Substitutions in a minibinder against a DUF1667 domain-containing protein

The target was a DUF1667 domain-containing protein from Candidatus Bathyarchaeota archaeon.

Target sequence: MKASEKPHTRTLKLTCIACPLGCKIKLLVKDSEVLSIEGNRCPRGAVFAQSEINPRRTLITVLKVNGGDLPVVSVKTSKPIPKDLIPKAMKDLSKVIVEAPVRAGDTIVKNLLGLEVDVVATRDVEKI

Starting binder sequence: DFFPIFNGKNGIMVQVVRFPDDDPHDMEINIVVKGKNAKRDYRKLSRLAKKLKKQGKSIEEIMDALADEVVRIMRQ

The two are predicted to dock like this:
């Protein structure tokens, strides 16, 4: 079934770089889910295409602070992460409690999910 | 049990998600509130997020405002 263009459905055209053939791949995507792939000549082209449609996002959230003049601190990922990993990232972060003091730029979590991405504080929280 | 500010079954999660180099207004703001006052608190956070996004505020400004509102909710 071909989907018409809707707010959450889109068509992407990519040039595959996973192999020397440089296949031109057409994707139909809905909410980061691939509905169809055309144009790949090998399995690596399909894998490449799926990784390209997994959009990357900067995750910003709040974490609990112990002993601070504020009970929470805002944090962000130092680089965008794959959107489909955000639920797992939030699961790991939900277990984190930060000890005051906190300075903006402090690394709260190193190497989140093995992605070579840190979670850093974006505001100060003083110790009380 | 994956919400950052939980003390058991209650909690607040606020996240802002955007593409790194796209339109600065192309962002998702996700808010989940669980607990006795969940509807009230969700409405407060959601209305604030919508207002600030409509005003064209940056993701940092939006998150700072939402974090301040979370503090107010937790101190009630």
């Amino acid at each position: 079934m071909k989907a018409s263009e809707k707010p959450h459905t889109r068509t992407l055209k990519l040039t595959c770089i996973a192999c020397p053939l440089g296949c031109k791949i057409k994707l139909l995507v809905k909410d980061s889910e691939v509905l169809s792939i055309e144009g790949n000549r090998c399995p690596r082209g399909a894998v490449f295409a799926q990784s390209e449609i997994n959009p990357r996002r900067t995750l910003i959230t709040v974490l609990k602070v112990n002993g601070g003049d504020l009970p929470v601190v805002s944090v962000k990922t130092s680089k965008p992460i794959p959107k489909d990993l955000i639920p797992k990232a939030m699961k790991d972060l939900s277990k984190v409690i930060v000890e005051a003091p906190v300075r903006a730029g402090d690394t709260i979590v190193k190497n989140l999910l093995g992605l070579e991405v840190d979670v850093v504080a974006t505001r100060d929280v003083e110790k009380i | 049990d994956f919400f950052p500010i939980f003390n058991g079954k209650n909690g607040i999660m606020v996240q802002v998600v955007r593409f790194p180099d796209d339109d600065p207004h192309d962002m998702e703001i996700n808010i989940v509130v669980k607990g006795k006052n969940a509807k009230r608190d969700y409405r407060k956070l959601s209305r604030l997020a919508k207002k600030l996004k409509k005003q064209g505020k940056s993701i940092e400004e939006i998150m700072d405002a939402l974090a301040d509102e979370v503090v107010r909710i937790m101190r009630q």

All structures, and all gains or losses in binding, were computed rather than measured.

1. The P4→A mutant was expected to bind far more weakly than the parent sequence, here the starting binder. Binder P4 lay in a loop against target M90, whereas the alanine mutant could not be placed reliably on the target. Proline offers a nonpolar ring and restricts the backbone, so alanine may have cost both packing and loop rigidity.

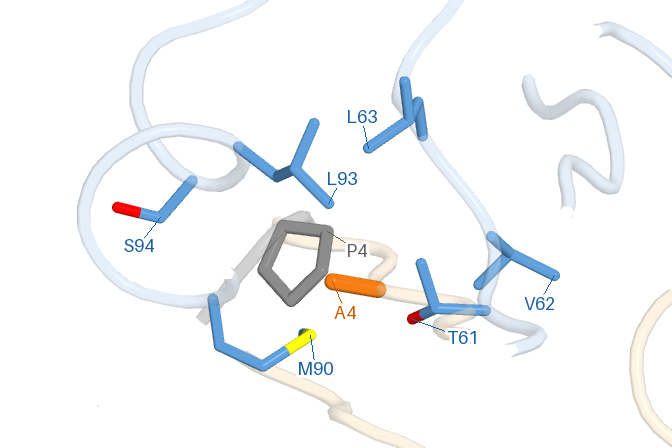
P4→A on the parent pose near target L63, M90 and S94, with the old side chain gray, the new one orange and target residues blue. Dashes in these pictures mark polar contacts in a single prediction; the text goes by what most predictions agree on, which may be fewer bonds.

2. The binder was modified through V17→K + D64→P, and its predicted affinity fell steeply. In the first strand, binder V17 had rested against target R57 and I86; in the second helix, binder D64 had met target R123. No dependable binding mode remained. Lysine beside an arginine and proline within a helix were both plausible liabilities, but their effects could not be separated.

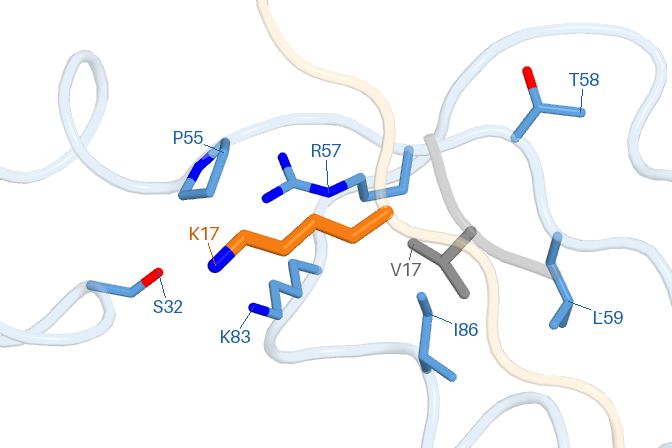
V17→K on the parent pose, among target R57, L59, K83 and I86.

3. Modeled next was V17→D, which appeared to impair binding. Aspartate might in principle have paired with target R57, but the complex had no well-defined geometry. The valine had also touched target I86, so a charged group was presumably a poor replacement at this partly nonpolar site.

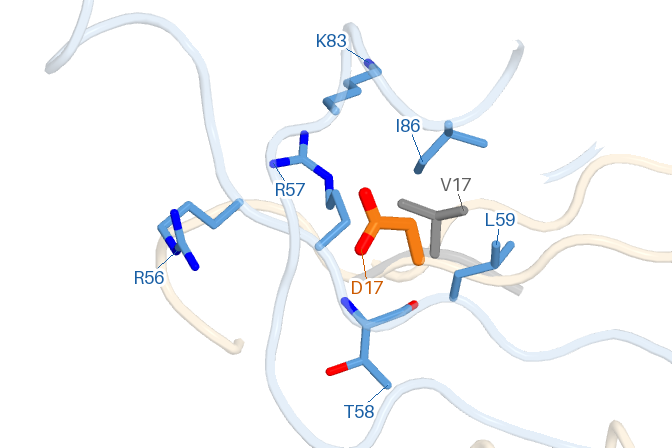
V17→D on the parent pose, beside target R57 and I86.

4. The binder with P4→V + D64→Y was a much weaker predicted hit than the parent sequence. The original residues had contacted target M90 and R123, respectively, and the mutant's placement was too uncertain to assign new partners. Valine kept position 4 nonpolar but lacked proline's backbone constraint, although the bulky tyrosine could equally have been responsible.

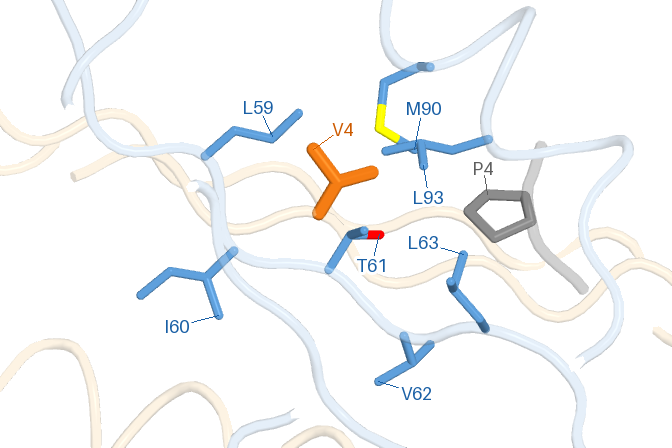
P4→V on the parent pose, near target L63, M90 and L93.

5. There was reason to expect that D1→T made binding weaker. Binder D1, in the N-terminal loop, had no persistent partner on the target, yet the threonine mutant lacked a reliable binding mode. The substitution removed a negative charge, but the contacts did not explain the loss.

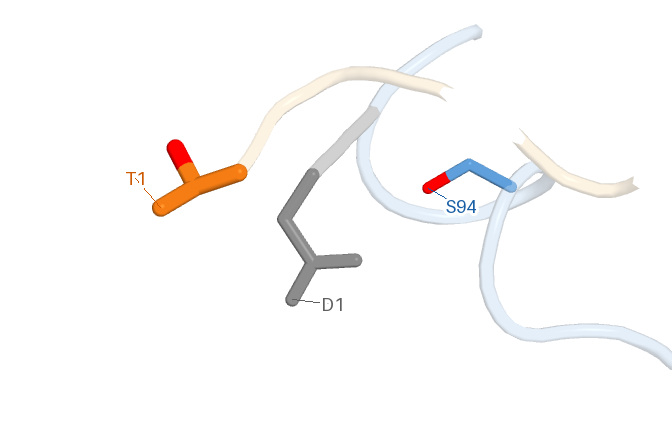
D1→T, shown with target S94.

6. One would have expected the D1→V mutant to bind less tightly than the parent sequence. Again there was no stable contact to lose, and again the resulting complex was uncertain. Since a polar and a nonpolar replacement both fared worse, the aspartate's charge may have helped indirectly, or their shared β-branching may have been unfavorable.

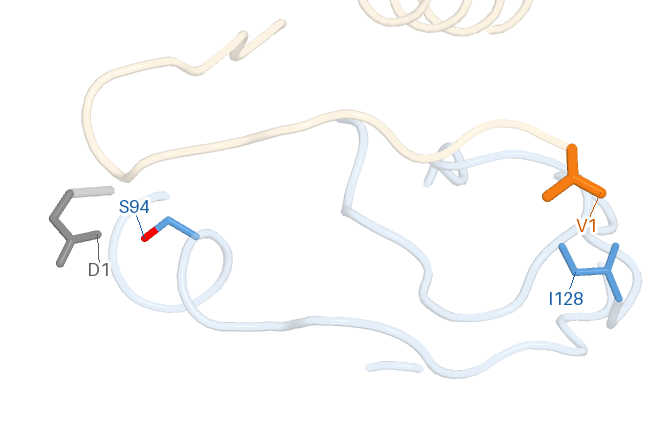
D1→V on the parent pose, with target S94 and I128.

7. With E28→M + M63→A, computed affinity fell. Binder E28, in the second strand, had formed a salt bridge with target K83, while M63 in the binder's second helix had covered target I60, T61 and V62. The mutant could not be positioned with confidence. Losing either the charge pair or the long nonpolar side chain could have accounted for the decline.

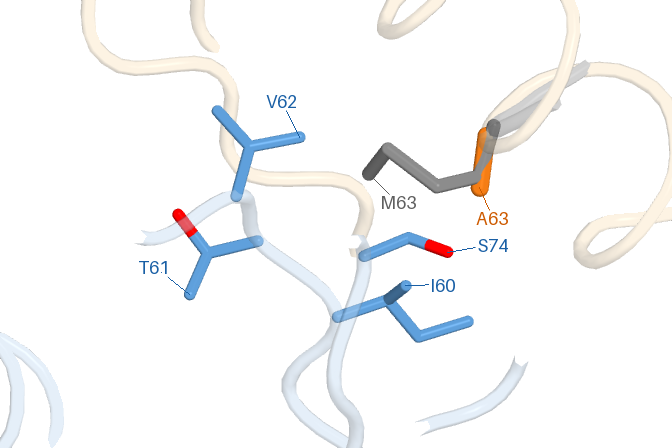
M63→A on the parent pose, facing target I60, T61 and V62.

8. When V71→A was modeled, it appeared to enhance binding greatly, and this mutant became the parent sequence. Like the valine, alanine in the binder's second helix lay against target P71. Elsewhere, binder I5 gained contact with target K64, and binder V16 with target I60. The smaller side chain probably let the helix settle against the target loop, improving the fit of neighboring parts of the interface.

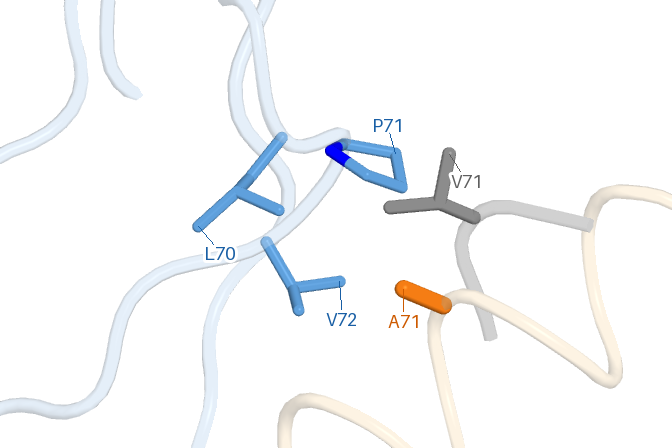
V71→A beside target L70, P71 and V72.

9. The binder carrying I5→Y + D64→N was predicted to be a far weaker hit than its parent. Binder loop residue I5 had nestled among target V62, L63, K64 and V72; tyrosine retained only V72. Binder N64 made hydrogen bonds with target S74 and R123, but packing was lost between binder V16 and target I60, and between binder A67 and target V62. The aromatic ring may have fitted poorly, though neither substitution was tested alone.

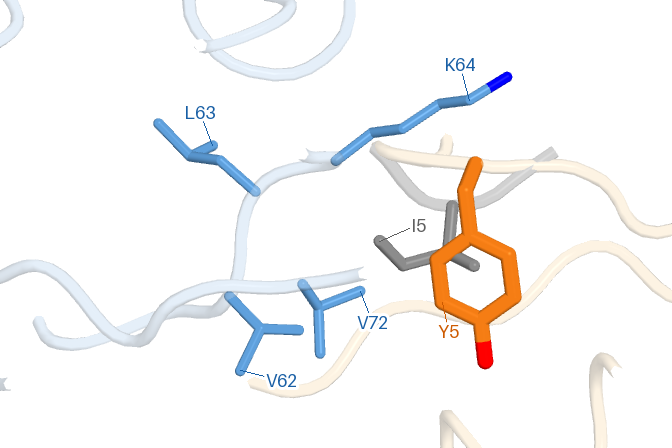
I5→Y with target V62, L63, K64 and V72.

10. There were grounds to expect that F19→Y made binding neither stronger nor weaker, and it was not carried forward. Both aromatic residues, in the binder loop after the first strand, leaned on target R57, and tyrosine added a hydrogen bond to it. That bond may have done little more than replace interactions with water.

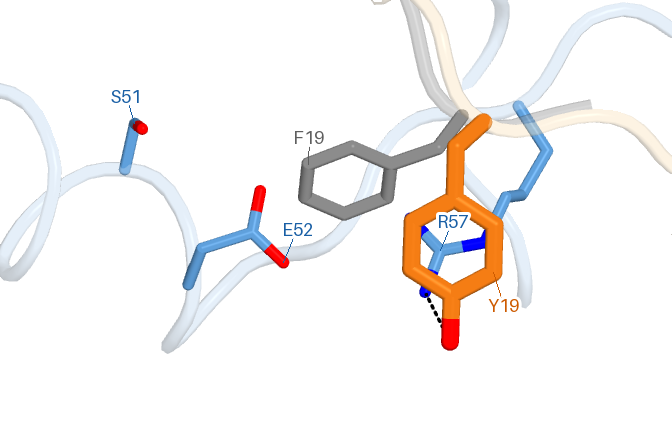
F19→Y near target S51, E52 and R57.

11. The Q15→H + P20→E mutant was expected to bind much more weakly than the parent sequence. In the binder's first strand, histidine kept glutamine's contact with target L59 and added T61 and M90. Binder loop residue P20 had grazed target R56, R57 and P80, whereas glutamate lay against P80. However, binder R18 now approached the like-charged target K76, and binder V16 and A67 lost their packing against target I60 and V62. These indirect costs apparently outweighed the local gains.

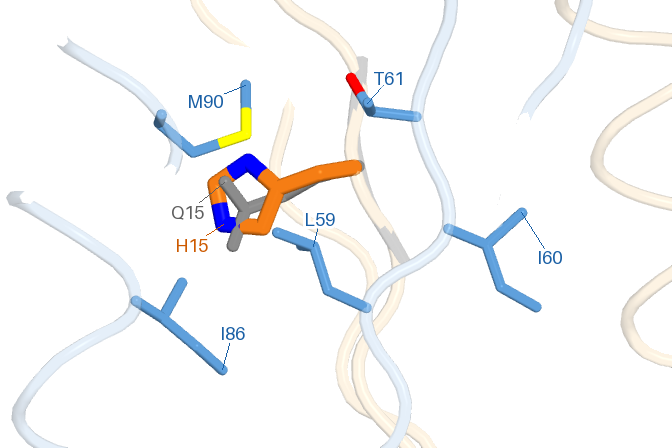
Q15→H among target L59, T61 and M90.

12. The binder was altered through I5→W + V16→T, and its predicted affinity dropped sharply. Tryptophan only brushed target K64 and S94, abandoning isoleucine's site around V62 and V72. Threonine kept neither the valine's backbone hydrogen bond to target I60 nor its packing there. The binder shifted: its V70 reached target V72, but its V14, Q15 and V17 lost contacts with target T61, L59 and I86, respectively. Excess bulk in the loop, added polarity in the strand, or both may have loosened the strand pairing.

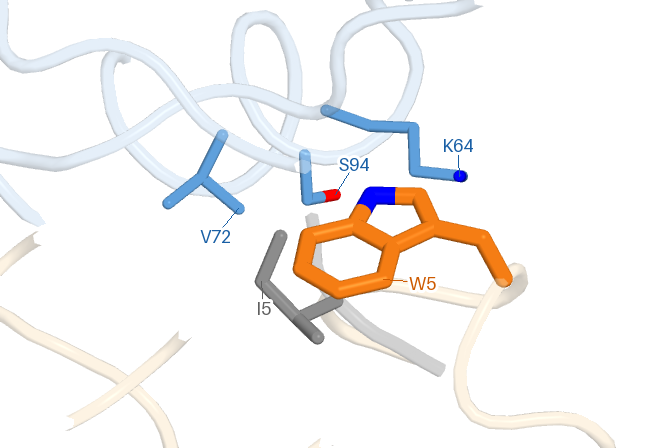
I5→W near target K64, V72 and S94, with the parent laid onto the mutant's pose.

13. The pair modeled here was G11→R + F19→P, and it appeared to enhance binding; both substitutions entered the parent sequence. Position 11, in the binder's first strand, had no lasting target contact before or after, and proline touched target R57 as phenylalanine had. The contacts thus left the gain unexplained. Replacing glycine and introducing proline can each stiffen a backbone, but neither could be credited individually.

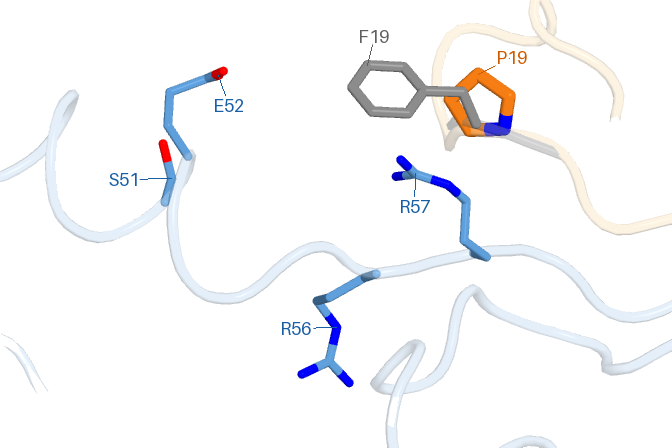
F19→P near target E52, R56 and R57.

14. The binder with P19→D was a predicted hit comparable to the parent sequence, which was retained. Aspartate preserved the contact with target R57 and added a salt bridge to it. Meanwhile binder F2 gained contact with target K91, and binder D1 lost a backbone hydrogen bond that it made to target S94 in this parent. As with tyrosine earlier, an extra polar interaction with R57 brought no net benefit, perhaps because desolvation offset it.

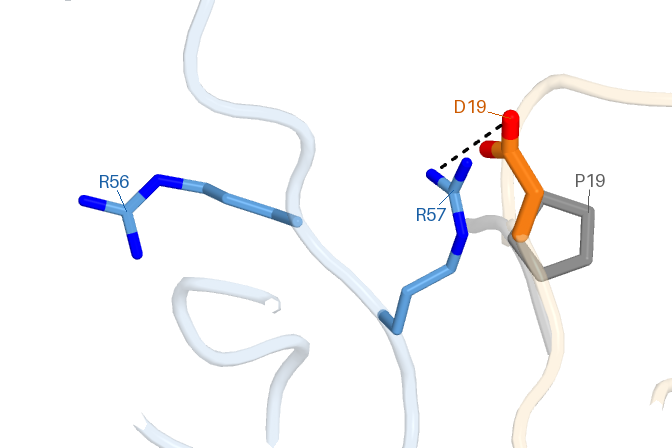
P19→D beside target R56 and R57.

15. There was reason to expect that I59→G made binding stronger, and the mutant became the parent sequence. Isoleucine in the binder's second helix had pressed against target I60, which glycine scarcely reached. In exchange, binder V14 met target V62, binder E60 formed a salt bridge with target K76, and the starting design's bridge from binder E28 to target K83 returned. Although glycine usually destabilizes helices, removing bulk here may have let the surrounding surfaces fit together better.

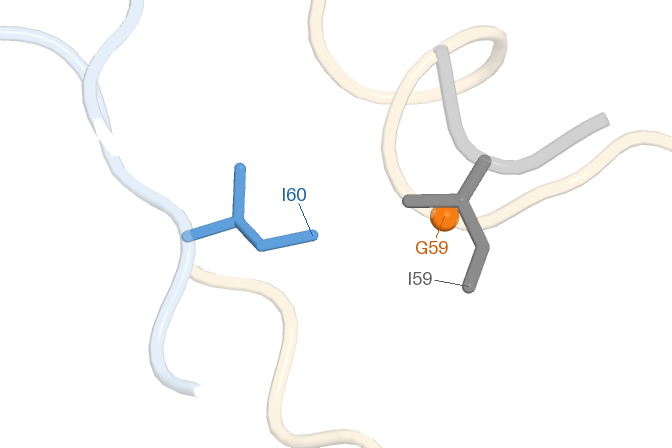
I59→G opposite target I60.

16. One would have expected the P4→F + D64→Q mutant to bind far less tightly than its parent. Binder P4 had lain against target L63, M90 and S94, but phenylalanine met target I60, T61 and V62 in a different binding mode. Glutamine retained the aspartate's contacts with target S74 and R123 and added a hydrogen bond to T122. The loss of proline was the likelier cause, given the result with alanine, although this pair did not isolate it.

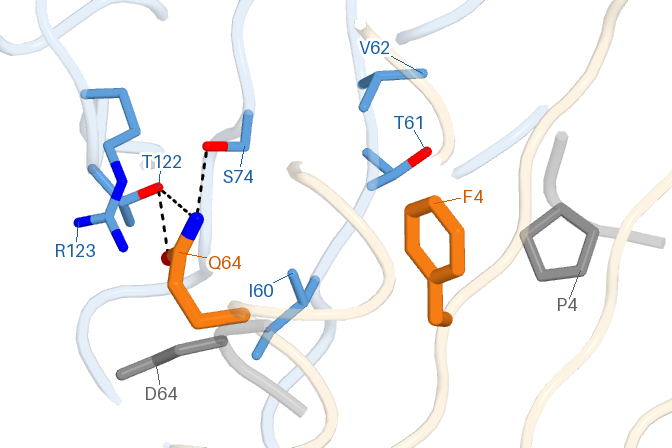
P4→F + D64→Q with target I60, V62, S74, T122 and R123, the parent laid onto the mutant's pose.

17. On modification by R18→N + A71→F, computed affinity fell. In the binder's first strand, asparagine preserved the backbone hydrogen bond to target T58 but lost arginine's packing against target I60. Phenylalanine touched target L70 as well as P71. A penalty for bulk at binder position 71 would agree with the earlier advantage of alanine over valine, but the shorter side chain at position 18 may also have contributed.

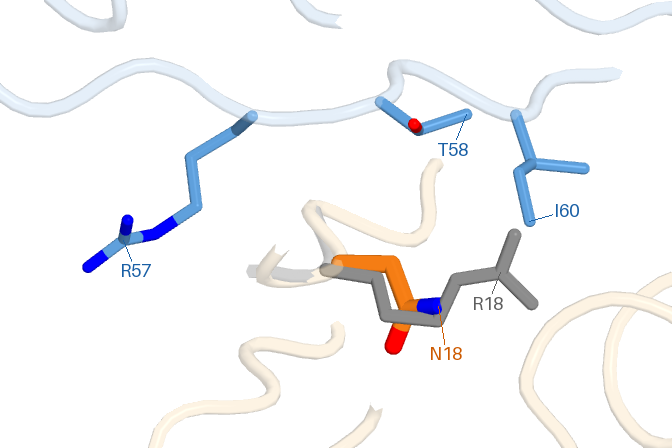
R18→N alongside target R57, T58 and I60.

The best design overall was mutant 15, which carried G11→R + F19→P + I59→G + V71→A and was predicted to bind far more strongly than the starting binder.

Final binder sequence: DFFPIFNGKNRIMVQVVRPPDDDPHDMEINIVVKGKNAKRDYRKLSRLAKKLKKQGKSGEEIMDALADEVARIMRQ

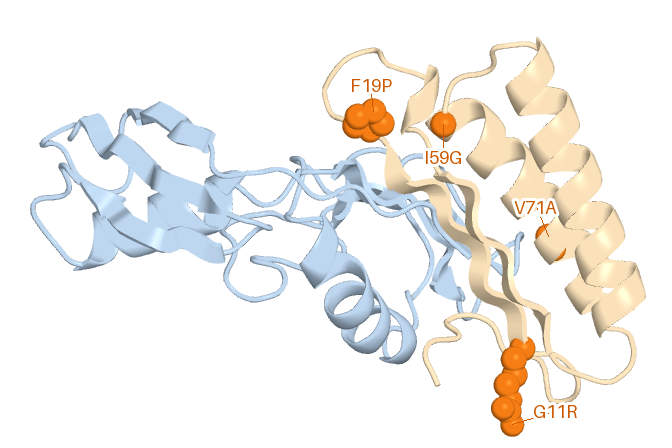
The final complex, with the target pale blue, the binder pale orange and side chains that differ from the start as orange spheres.

The predictions favored a binder whose first strand paired with the target's, through backbone hydrogen bonds from binder V14, V16 and R18 to target T61, I60 and T58. Nonpolar side chains of moderate size surrounded this pairing: binder P4 against target L63 and M90, binder I5 against target V62 and V72, binder V17 against target I86, and binder M63 across target I60 to V62. Acidic binder residues E28, E60 and D68 complemented target K83, K76 and R123, while binder D64 hydrogen-bonded to target S74. Among these positions, single substitutions directly supported proline at 4 and valine at 17; the case for the others rested on contacts or paired changes.

Small residues were favored in the binder's second helix, glycine at 59 and alanine at 71, apparently because they allowed a better fit elsewhere. Binder position 19 accepted varied side chains and gained nothing evident from polar bonds to target R57. The predictions argued against replacing binder P4 or D1 and against a charge at position 17. Less directly, they disfavored aromatic bulk at binder positions 5 and 71, and new local contacts obtained at the expense of packing on target I60 and V62.